Biochemist: The target is a DUF4402 domain-containing protein from Bacteroidota, possibly just one domain of it: MKLKEPIIYLTFFMIPCAIFSQSTIAVTLPLVTLMDIEPAGTFTLNFTAPTEAGQALTVPPANTTKWVNYTSAIASGGLTRRITASINQLIPGVSIRIQAAAASGAGGGVLGTSSGLVTLSTTATNIITGIGGAFTGTGANNGHRLTISLAVSTYANLSAHTNTPIVITYTITE

The starting design is a 63-residue minibinder: DELVERLKEKGITVFIEYDEDTGLYYVEYLKIVSPKMAKYTVYFWPMTKEEVEELLKELLKNN

Here is the predicted structure of the unmutated complex.
Amino acid sequence: MKLKEPIIYLTFFMIPCAIFSQSTIAVTLPLVTLMDIEPAGTFTLNFTAPTEAGQALTVPPANTTKWVNYTSAIASGGLTRRITASINQLIPGVSIRIQAAAASGAGGGVLGTSSGLVTLSTTATNIITGIGGAFTGTGANNGHRLTISLAVSTYANLSAHTNTPIVITYTITE
Amino acid sequence: DELVERLKEKGITVFIEYDEDTGLYYVEYLKIVSPKMAKYTVYFWPMTKEEVEELLKELLKNN
Repeated sequence: MKLKEPIIYLTFFMIPCAIFSQSTIAVTLPLVTLMDIEPAGTFTLNFTAPTEAGQALTVPPANTTKWVNYTSAIASGGLTRRITASINQLIPGVSIRIQAAAASGAGGGVLGTSSGLVTLSTTATNIITGIGGAFTGTGANNGHRLTISLAVSTYANLSAHTNTPIVITYTITE
Repeated sequence: DELVERLKEKGITVFIEYDEDTGLYYVEYLKIVSPKMAKYTVYFWPMTKEEVEELLKELLKNN
């Protein structure tokens, strides 16, 4: 004798509810620190002979074709970012200088502040400070325009150079 | 090429510009060091293809 269990059919009238789109939104705000120098490519700065005997060498015009772009996302209460620059070696009698312009273009947030005209050395030196959560936009005409110039620091130490092997390193960091 | 891709896996993006007039190359690279630091390095002298390959191998070795 088999015991039959009653099958209880609970027919719920499923009211077609308005669908609550309760999507759980997981929001992640990562720490981000990205920098680029735009456009890529090199330039040269060459001293030239003066037009009259007895005059000093002619300093080349500054280069103004490069822009710093960055993206910075910091933690709540976190440190701001800064951009430093350094060179691999000094050139006797010559200073390499860099100046960041104020931020401009398509960027937003807490954009950095220029440190003014900076003479580069083998020690990393601030060129832009106080970068909060910010982005500059991409490419030339966005972020900070760089003016890169030469000056004679000690004329007596000048010697002839061709294609001096200079490396510039820019660092974005806390 | 293979060296560039291996560097990219290590967080290093290399930019190489060829000068057709001289047959030489210029190199720049971006290195992502940590979530809080990145470095952009510019070499201001031209290199032969062999010198570029040597530079890229040295970057791989040191990273």

Where do they meet?

Structural biologist: The binder's third strand pairs with the target strand running from I166 to T173. Nearby side chains reach a second target strand, V32 to I37, and the target's A40 to F43 loop. All structures and outcomes here are computed, with no assay behind them.

Biochemist: Would M37F with Y40H make a stronger or a weaker candidate?

Structural biologist: Much weaker, the prediction suggests. In the binder's third strand, M37 lies against target T171 and T173, while Y40 covers target D36 and I37 and pairs its backbone with target Y170. The mutant has no reliable placement, so either the rigid phenylalanine or the smaller, more polar histidine could be responsible.

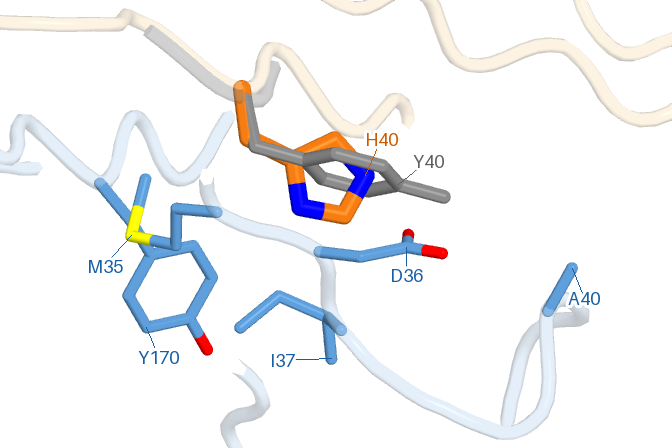
Y40H laid onto the earlier pose near target D36, I37 and Y170, with the old side chain gray, the new one orange and target residues blue. These views use one predicted model apiece and draw its polar contacts as dashes; the text counts only contacts that most of the models share.

Biochemist: How would you describe the impact of L30W with F44E?

Structural biologist: Strongly negative, by prediction, with no dependable pose. Binder L30, in the second strand, only grazes target M35, while binder F44, in a loop, rests against target F43, I166 and I168. A carboxylate may suit that greasy patch poorly, but the bulky tryptophan is also a suspect.

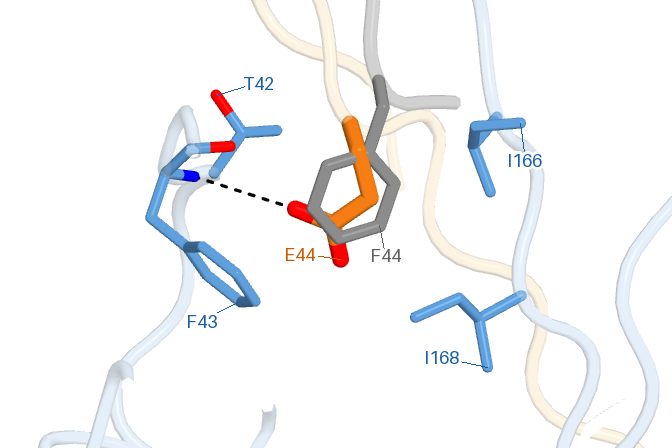
F44E beside target F43, I166 and I168.

Biochemist: Is the effect of A38M with K39I positive, negative or null?

Structural biologist: Predicted to be very negative. Binder A38 shares a backbone hydrogen bond with target I172, and binder K39 leans on target T171. Methionine might crowd the paired strands, but without a credible model of the complex I can't separate the mutations.

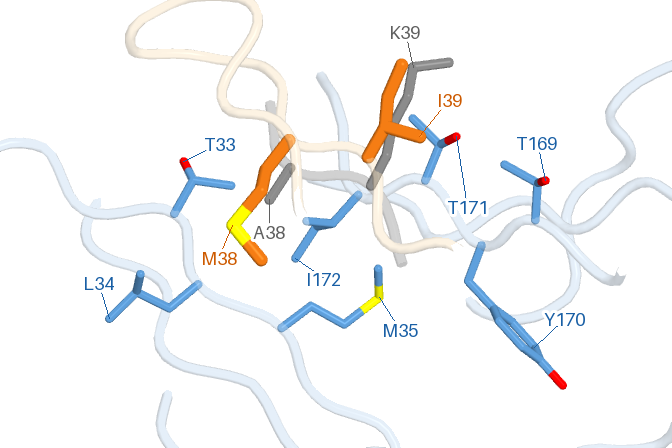
A38M and K39I near target T33, T171 and I172.

Biochemist: Is K36F bad news for binding?

Structural biologist: Yes, predicted binding suffers. The binder's loop lysine forms a salt bridge with target E174. Phenylalanine instead contacts target T33 and I172 and gains a backbone bond to the latter, in a different pose. Those additions apparently don't repay the lost charge pair.

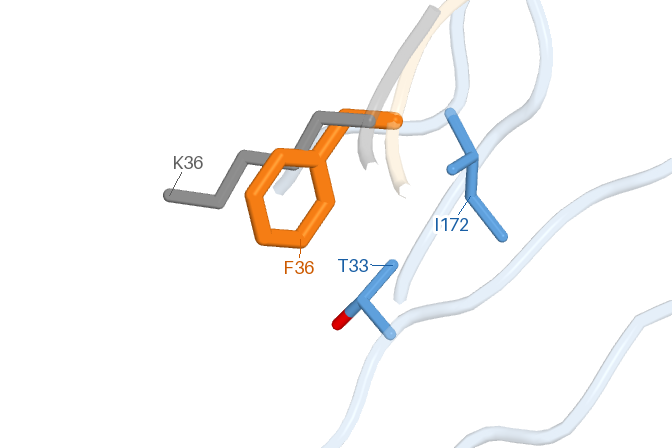
K36F near target T33 and I172, with the old binder laid onto the new pose.

Biochemist: Does E28T give a stronger or a weaker candidate?

Structural biologist: Far weaker, it seems from the prediction. Binder E28, in the second strand, touches target A40 and hydrogen-bonds to the backbone of target G41. Threonine is probably too short to make that bond, and no convincing pose emerges.

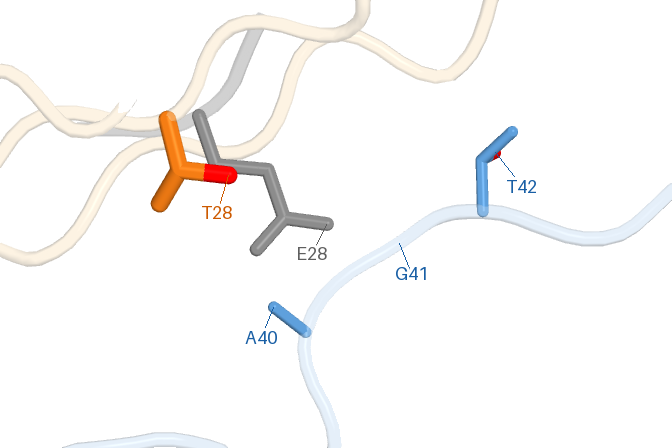
E28T beside target A40, G41 and T42.

Biochemist: What impact do P35E and K39L have together?

Structural biologist: Most likely a large negative one, as modelled. Binder P35 hydrogen-bonds through its backbone to target T33, and replacing proline may loosen that binder loop. Leucine also replaces the lysine lying on target T171. The mutant can't be placed with confidence, so the cause stays open.

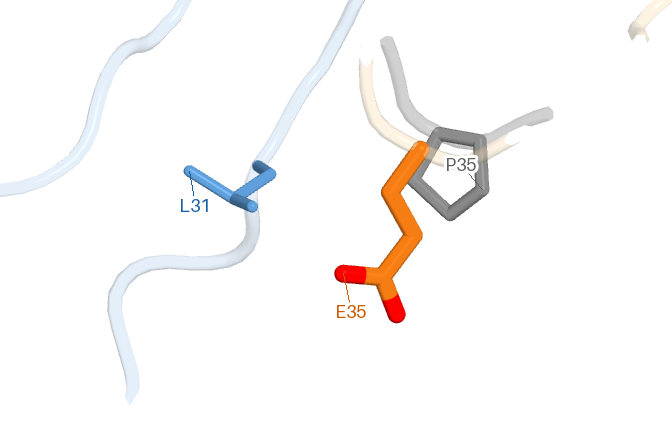
P35E near target L31.

Biochemist: Are L30F and T41Y together positive, negative or null?

Structural biologist: Negative, in the prediction. Both original binder residues only brush the target. Now binder F30 meets target L34 and M35, binder Y41 on the third strand meets target V167 and T169, and binder V42 reaches target Y170. The added contacts don't explain the decline.

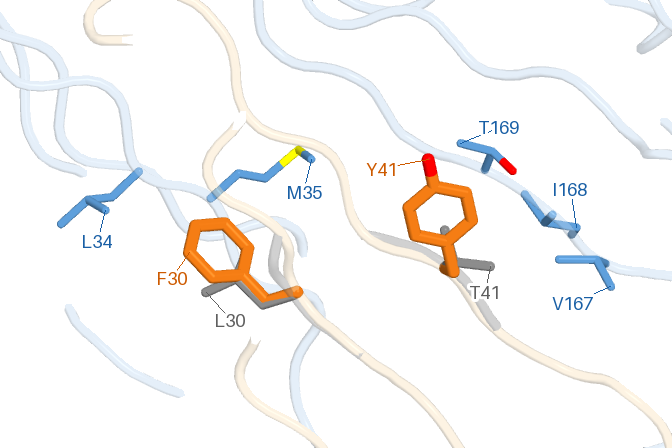
T41Y and L30F near target L34, M35, V167 and T169.

Biochemist: Is I32W with W45Y bad news?

Structural biologist: Yes, predicted binding falls sharply. Binder position 32, in the second strand, moves from target L34 to M35 and D36. Binder loop position 45 leaves target P165, I166 and V167 for N163. The whole pose shifts, and despite some new contacts, binder A38 loses its backbone bond to target I172, which suggests disturbed strand pairing.

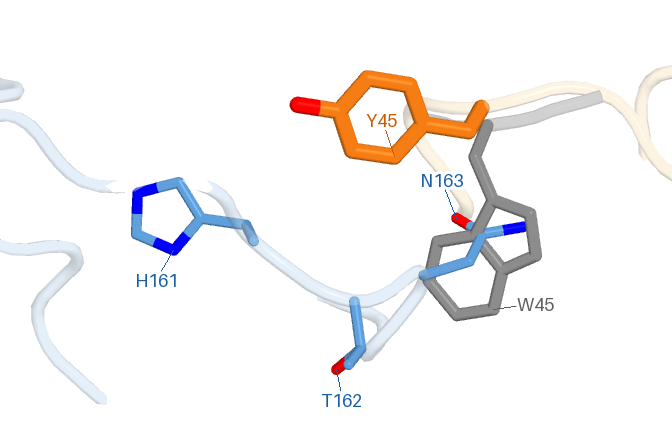
W45Y near target H161, T162 and N163, with the old binder laid onto the new pose.

Biochemist: Would Y26M with E28R be stronger or weaker?

Structural biologist: Much weaker, we'd expect, and its position on the target is unresolved. Binder Y26, in the second strand, rests on target T42. Methionine removes that ring, while arginine replaces the hydrogen-bond acceptor facing target G41 with a donor. Either could undo the grip on this loop.

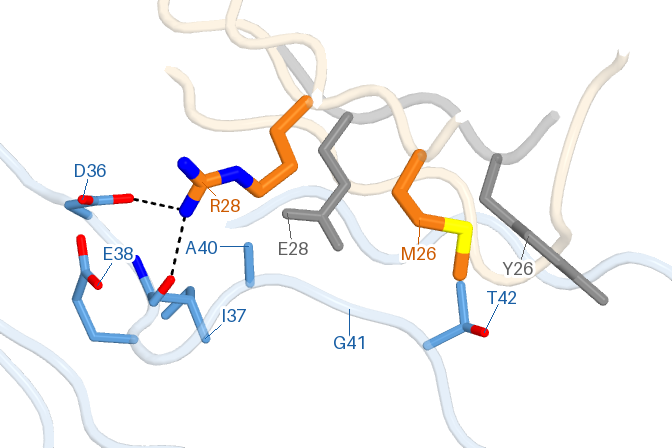
E28R and Y26M near target A40, G41 and T42.

Biochemist: And the impact of Y26D with E28V?

Structural biologist: Severely negative in the model, again without a trustworthy pose. Aspartate offers target T42 little surface, and valine's side chain can't hydrogen-bond to target G41. Since changing binder E28 alone is already costly, this says little about binder Y26.

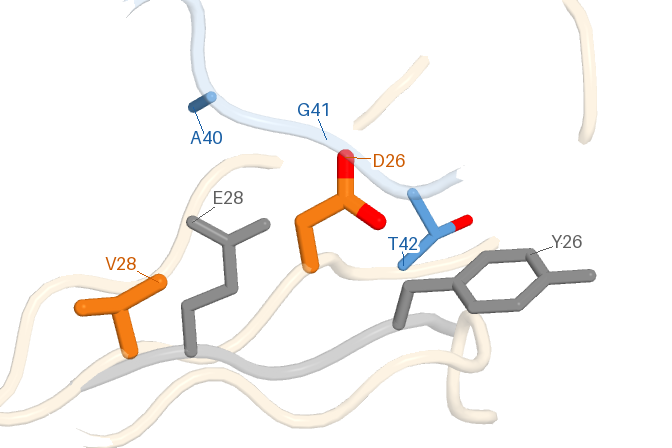
E28V and Y26D near target A40, G41 and T42.

Biochemist: Is E17F with A38S positive, negative or null?

Structural biologist: Positive, by prediction, and it becomes the running best. Binder E17, in the first strand, hardly reaches the target, whereas phenylalanine settles against target A40 and G41. Binder S38 keeps the backbone bond to target I172 and adds a hydrogen bond to target T33's backbone. Binder K39 also gains target T169. Both mutations plausibly help, but neither is isolated.

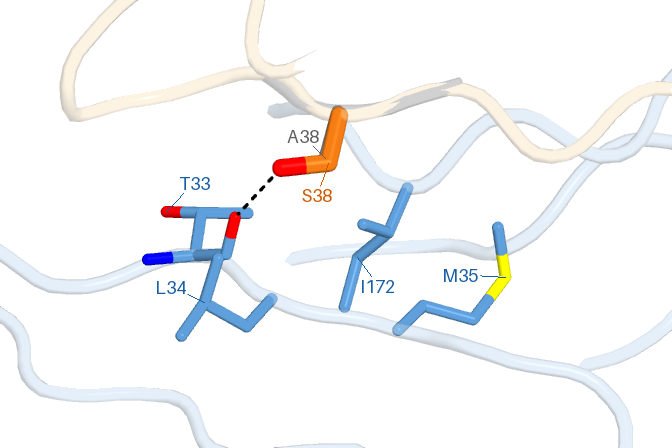
A38S near target T33, L34, M35 and I172.

Biochemist: On that background, is W45Y alone bad news?

Structural biologist: No, good news: predicted binding rises, and the running best takes it on. Tyrosine keeps tryptophan's contacts with target P165 and I166 but drops V167, so the contacts don't explain the gain. It does point toward I32W as the trouble in the earlier pair, although the background differs.

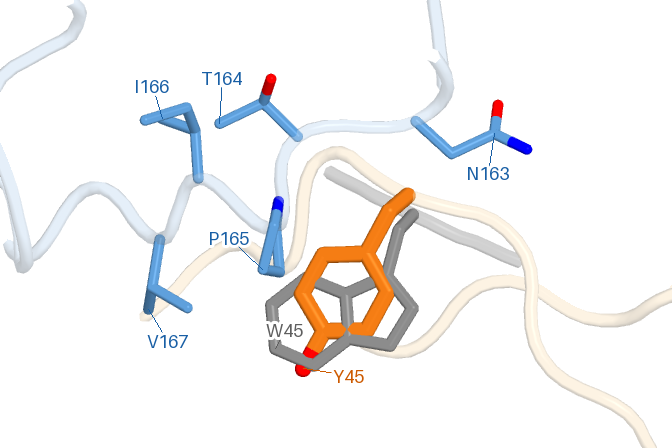
W45Y beside target P165, I166 and V167.

Biochemist: Do F15Y and S38P make a stronger or a weaker candidate?

Structural biologist: A far weaker one, by prediction, with no settled pose. Binder F15, in the first strand, merely skims target A40. Proline at binder position 38 lacks both serine's hydroxyl, which probably bonds to target T33, and the backbone NH used in strand pairing. I suspect proline, though both mutations come together.

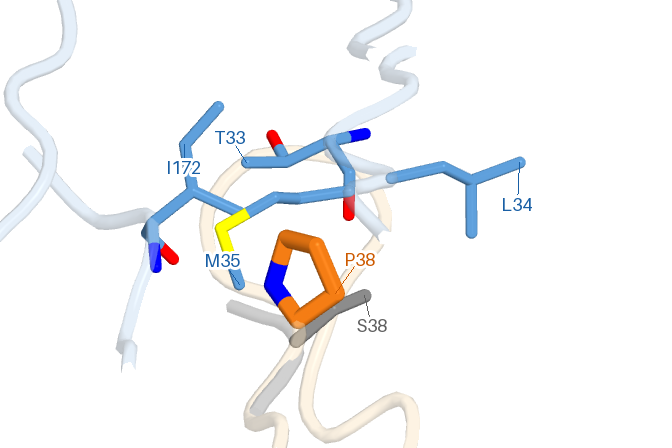
S38P laid onto the earlier pose near target T33 and I172.

Biochemist: How would you describe the impact of M37I with F44K?

Structural biologist: Negligible, the prediction suggests, so the running best stands. Binder I37 only skirts target T171 and T173, where methionine lies snugly. Binder K44 keeps the backbone bond to target I166, lays its hydrocarbon stem along target I166 and I168, and hydrogen-bonds to target F43's backbone. A ring seems dispensable here, though the two effects could offset each other.

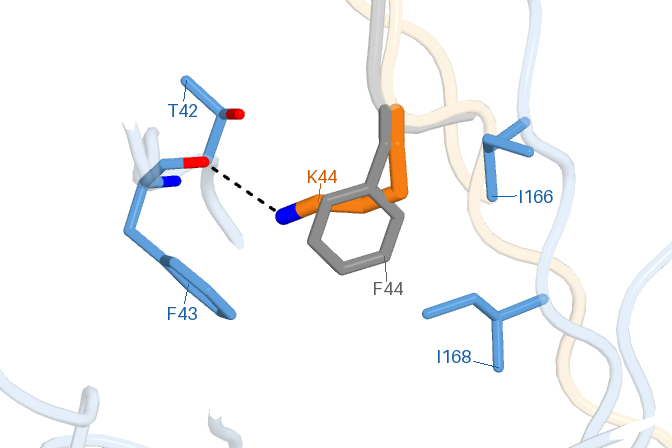
F44K beside target F43, I166 and I168.

Biochemist: Is V42F with Y45I positive, negative or null?

Structural biologist: Strongly negative, as computed, and no pose is reliable. Binder V42 pairs its backbone with target I168, where a phenyl ring may be too bulky. Isoleucine also removes the binder's ring from target P165 and I166. Either change could account for it.

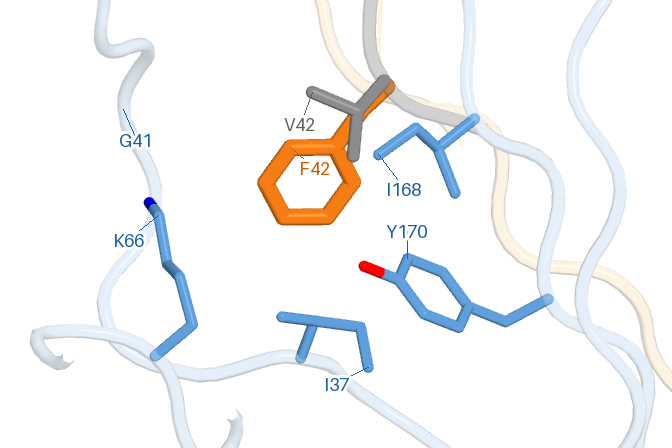
V42F near target I37, I168 and Y170.

Biochemist: Is T41V with V42I bad news?

Structural biologist: No, predicted binding improves, making this the running best. Binder position 41 trades a hydrogen bond with target T169 for nonpolar contact there. Binder I42 keeps the backbone bond to target I168 and reaches target Y170, while binder K39 loses target T169. Both new residues are beta-branched and suit a strand, so modest extra packing may explain their joint gain.

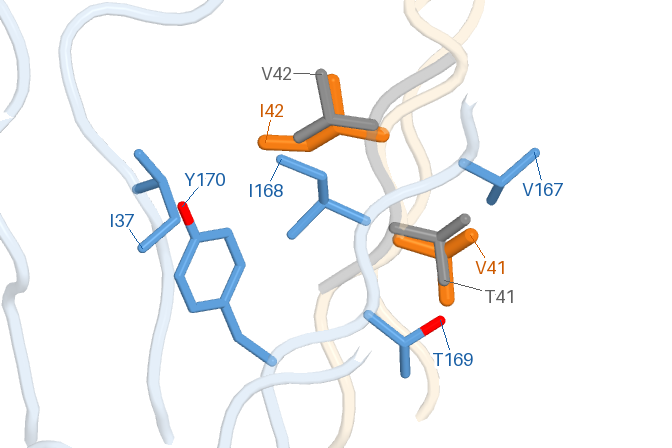
V42I and T41V beside target I168, T169 and Y170.

Biochemist: Would E28L be stronger or weaker?

Structural biologist: Much weaker, the prediction says. Leucine still touches target G41 but loses glutamate's hydrogen bond to its backbone. Binder Y40 gains contacts with target I37 and Y170, yet these don't compensate. This implicates the polar bond, since contact alone survives.

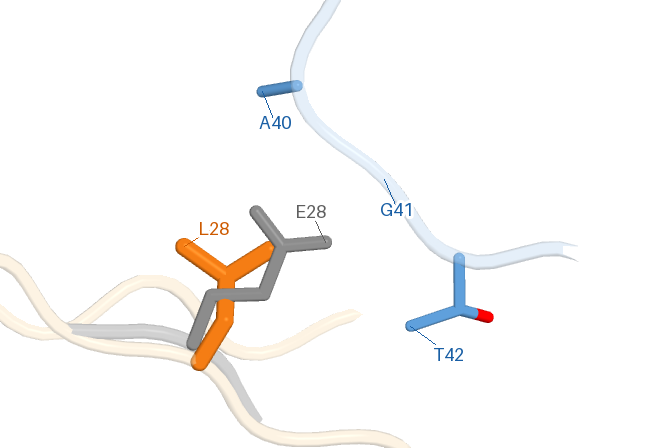
E28L beside target A40, G41 and T42.

Biochemist: What is the impact of E28M with Y40I?

Structural biologist: Very negative, by prediction. Binder M28 loses the bond to target G41 and makes no lasting contact. Binder I40 keeps its backbone pairing with target Y170 and its contacts with target D36 and I37, adding target M35, while binder K36 reaches target L31. Losing glutamate is the likelier cause.

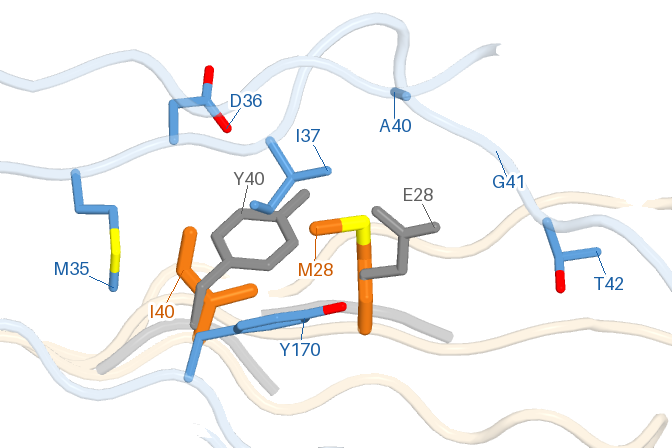
Y40I and E28M near target D36, I37, G41 and Y170.

Biochemist: Which design comes out best overall?

Structural biologist: The one carrying E17F, A38S, T41V, V42I and W45Y. It is predicted to bind far better than the start, with a confidently modelled interface: DELVERLKEKGITVFIFYDEDTGLYYVEYLKIVSPKMSKYVIYFYPMTKEEVEELLKELLKNN

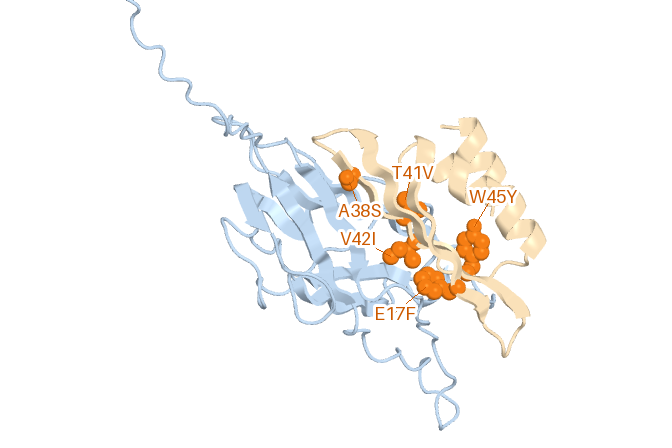
The whole final complex, with the target pale blue, the binder pale orange and side chains that differ from the start as orange spheres.

Biochemist: So what does this target want from a binder?

Structural biologist: The predictions favor an intact strand pairing, with binder positions 38, 40, 42 and 44 bonding to the backbones of target I172, Y170, I168 and I166. Along that binder stretch, they favor a small serine at 38, beta-branched nonpolar residues at 41 and 42, and tyrosine at 45. Binder position 44 seems to accept phenylalanine or lysine against the target's isoleucines.

Around the pairing, the clearest preference is binder E28 bonding to target G41, since every mutant replacing it fares far worse. The predictions also favor binder K36 opposite target E174, and the best design has binder rings at 17 and 26 against the target's A40 to T42 loop. They caution against proline in the pairing strand and extra bulk at binder positions 30, 32, 38 and 42, though that evidence comes from double mutants. More contacts alone don't ensure better predicted binding.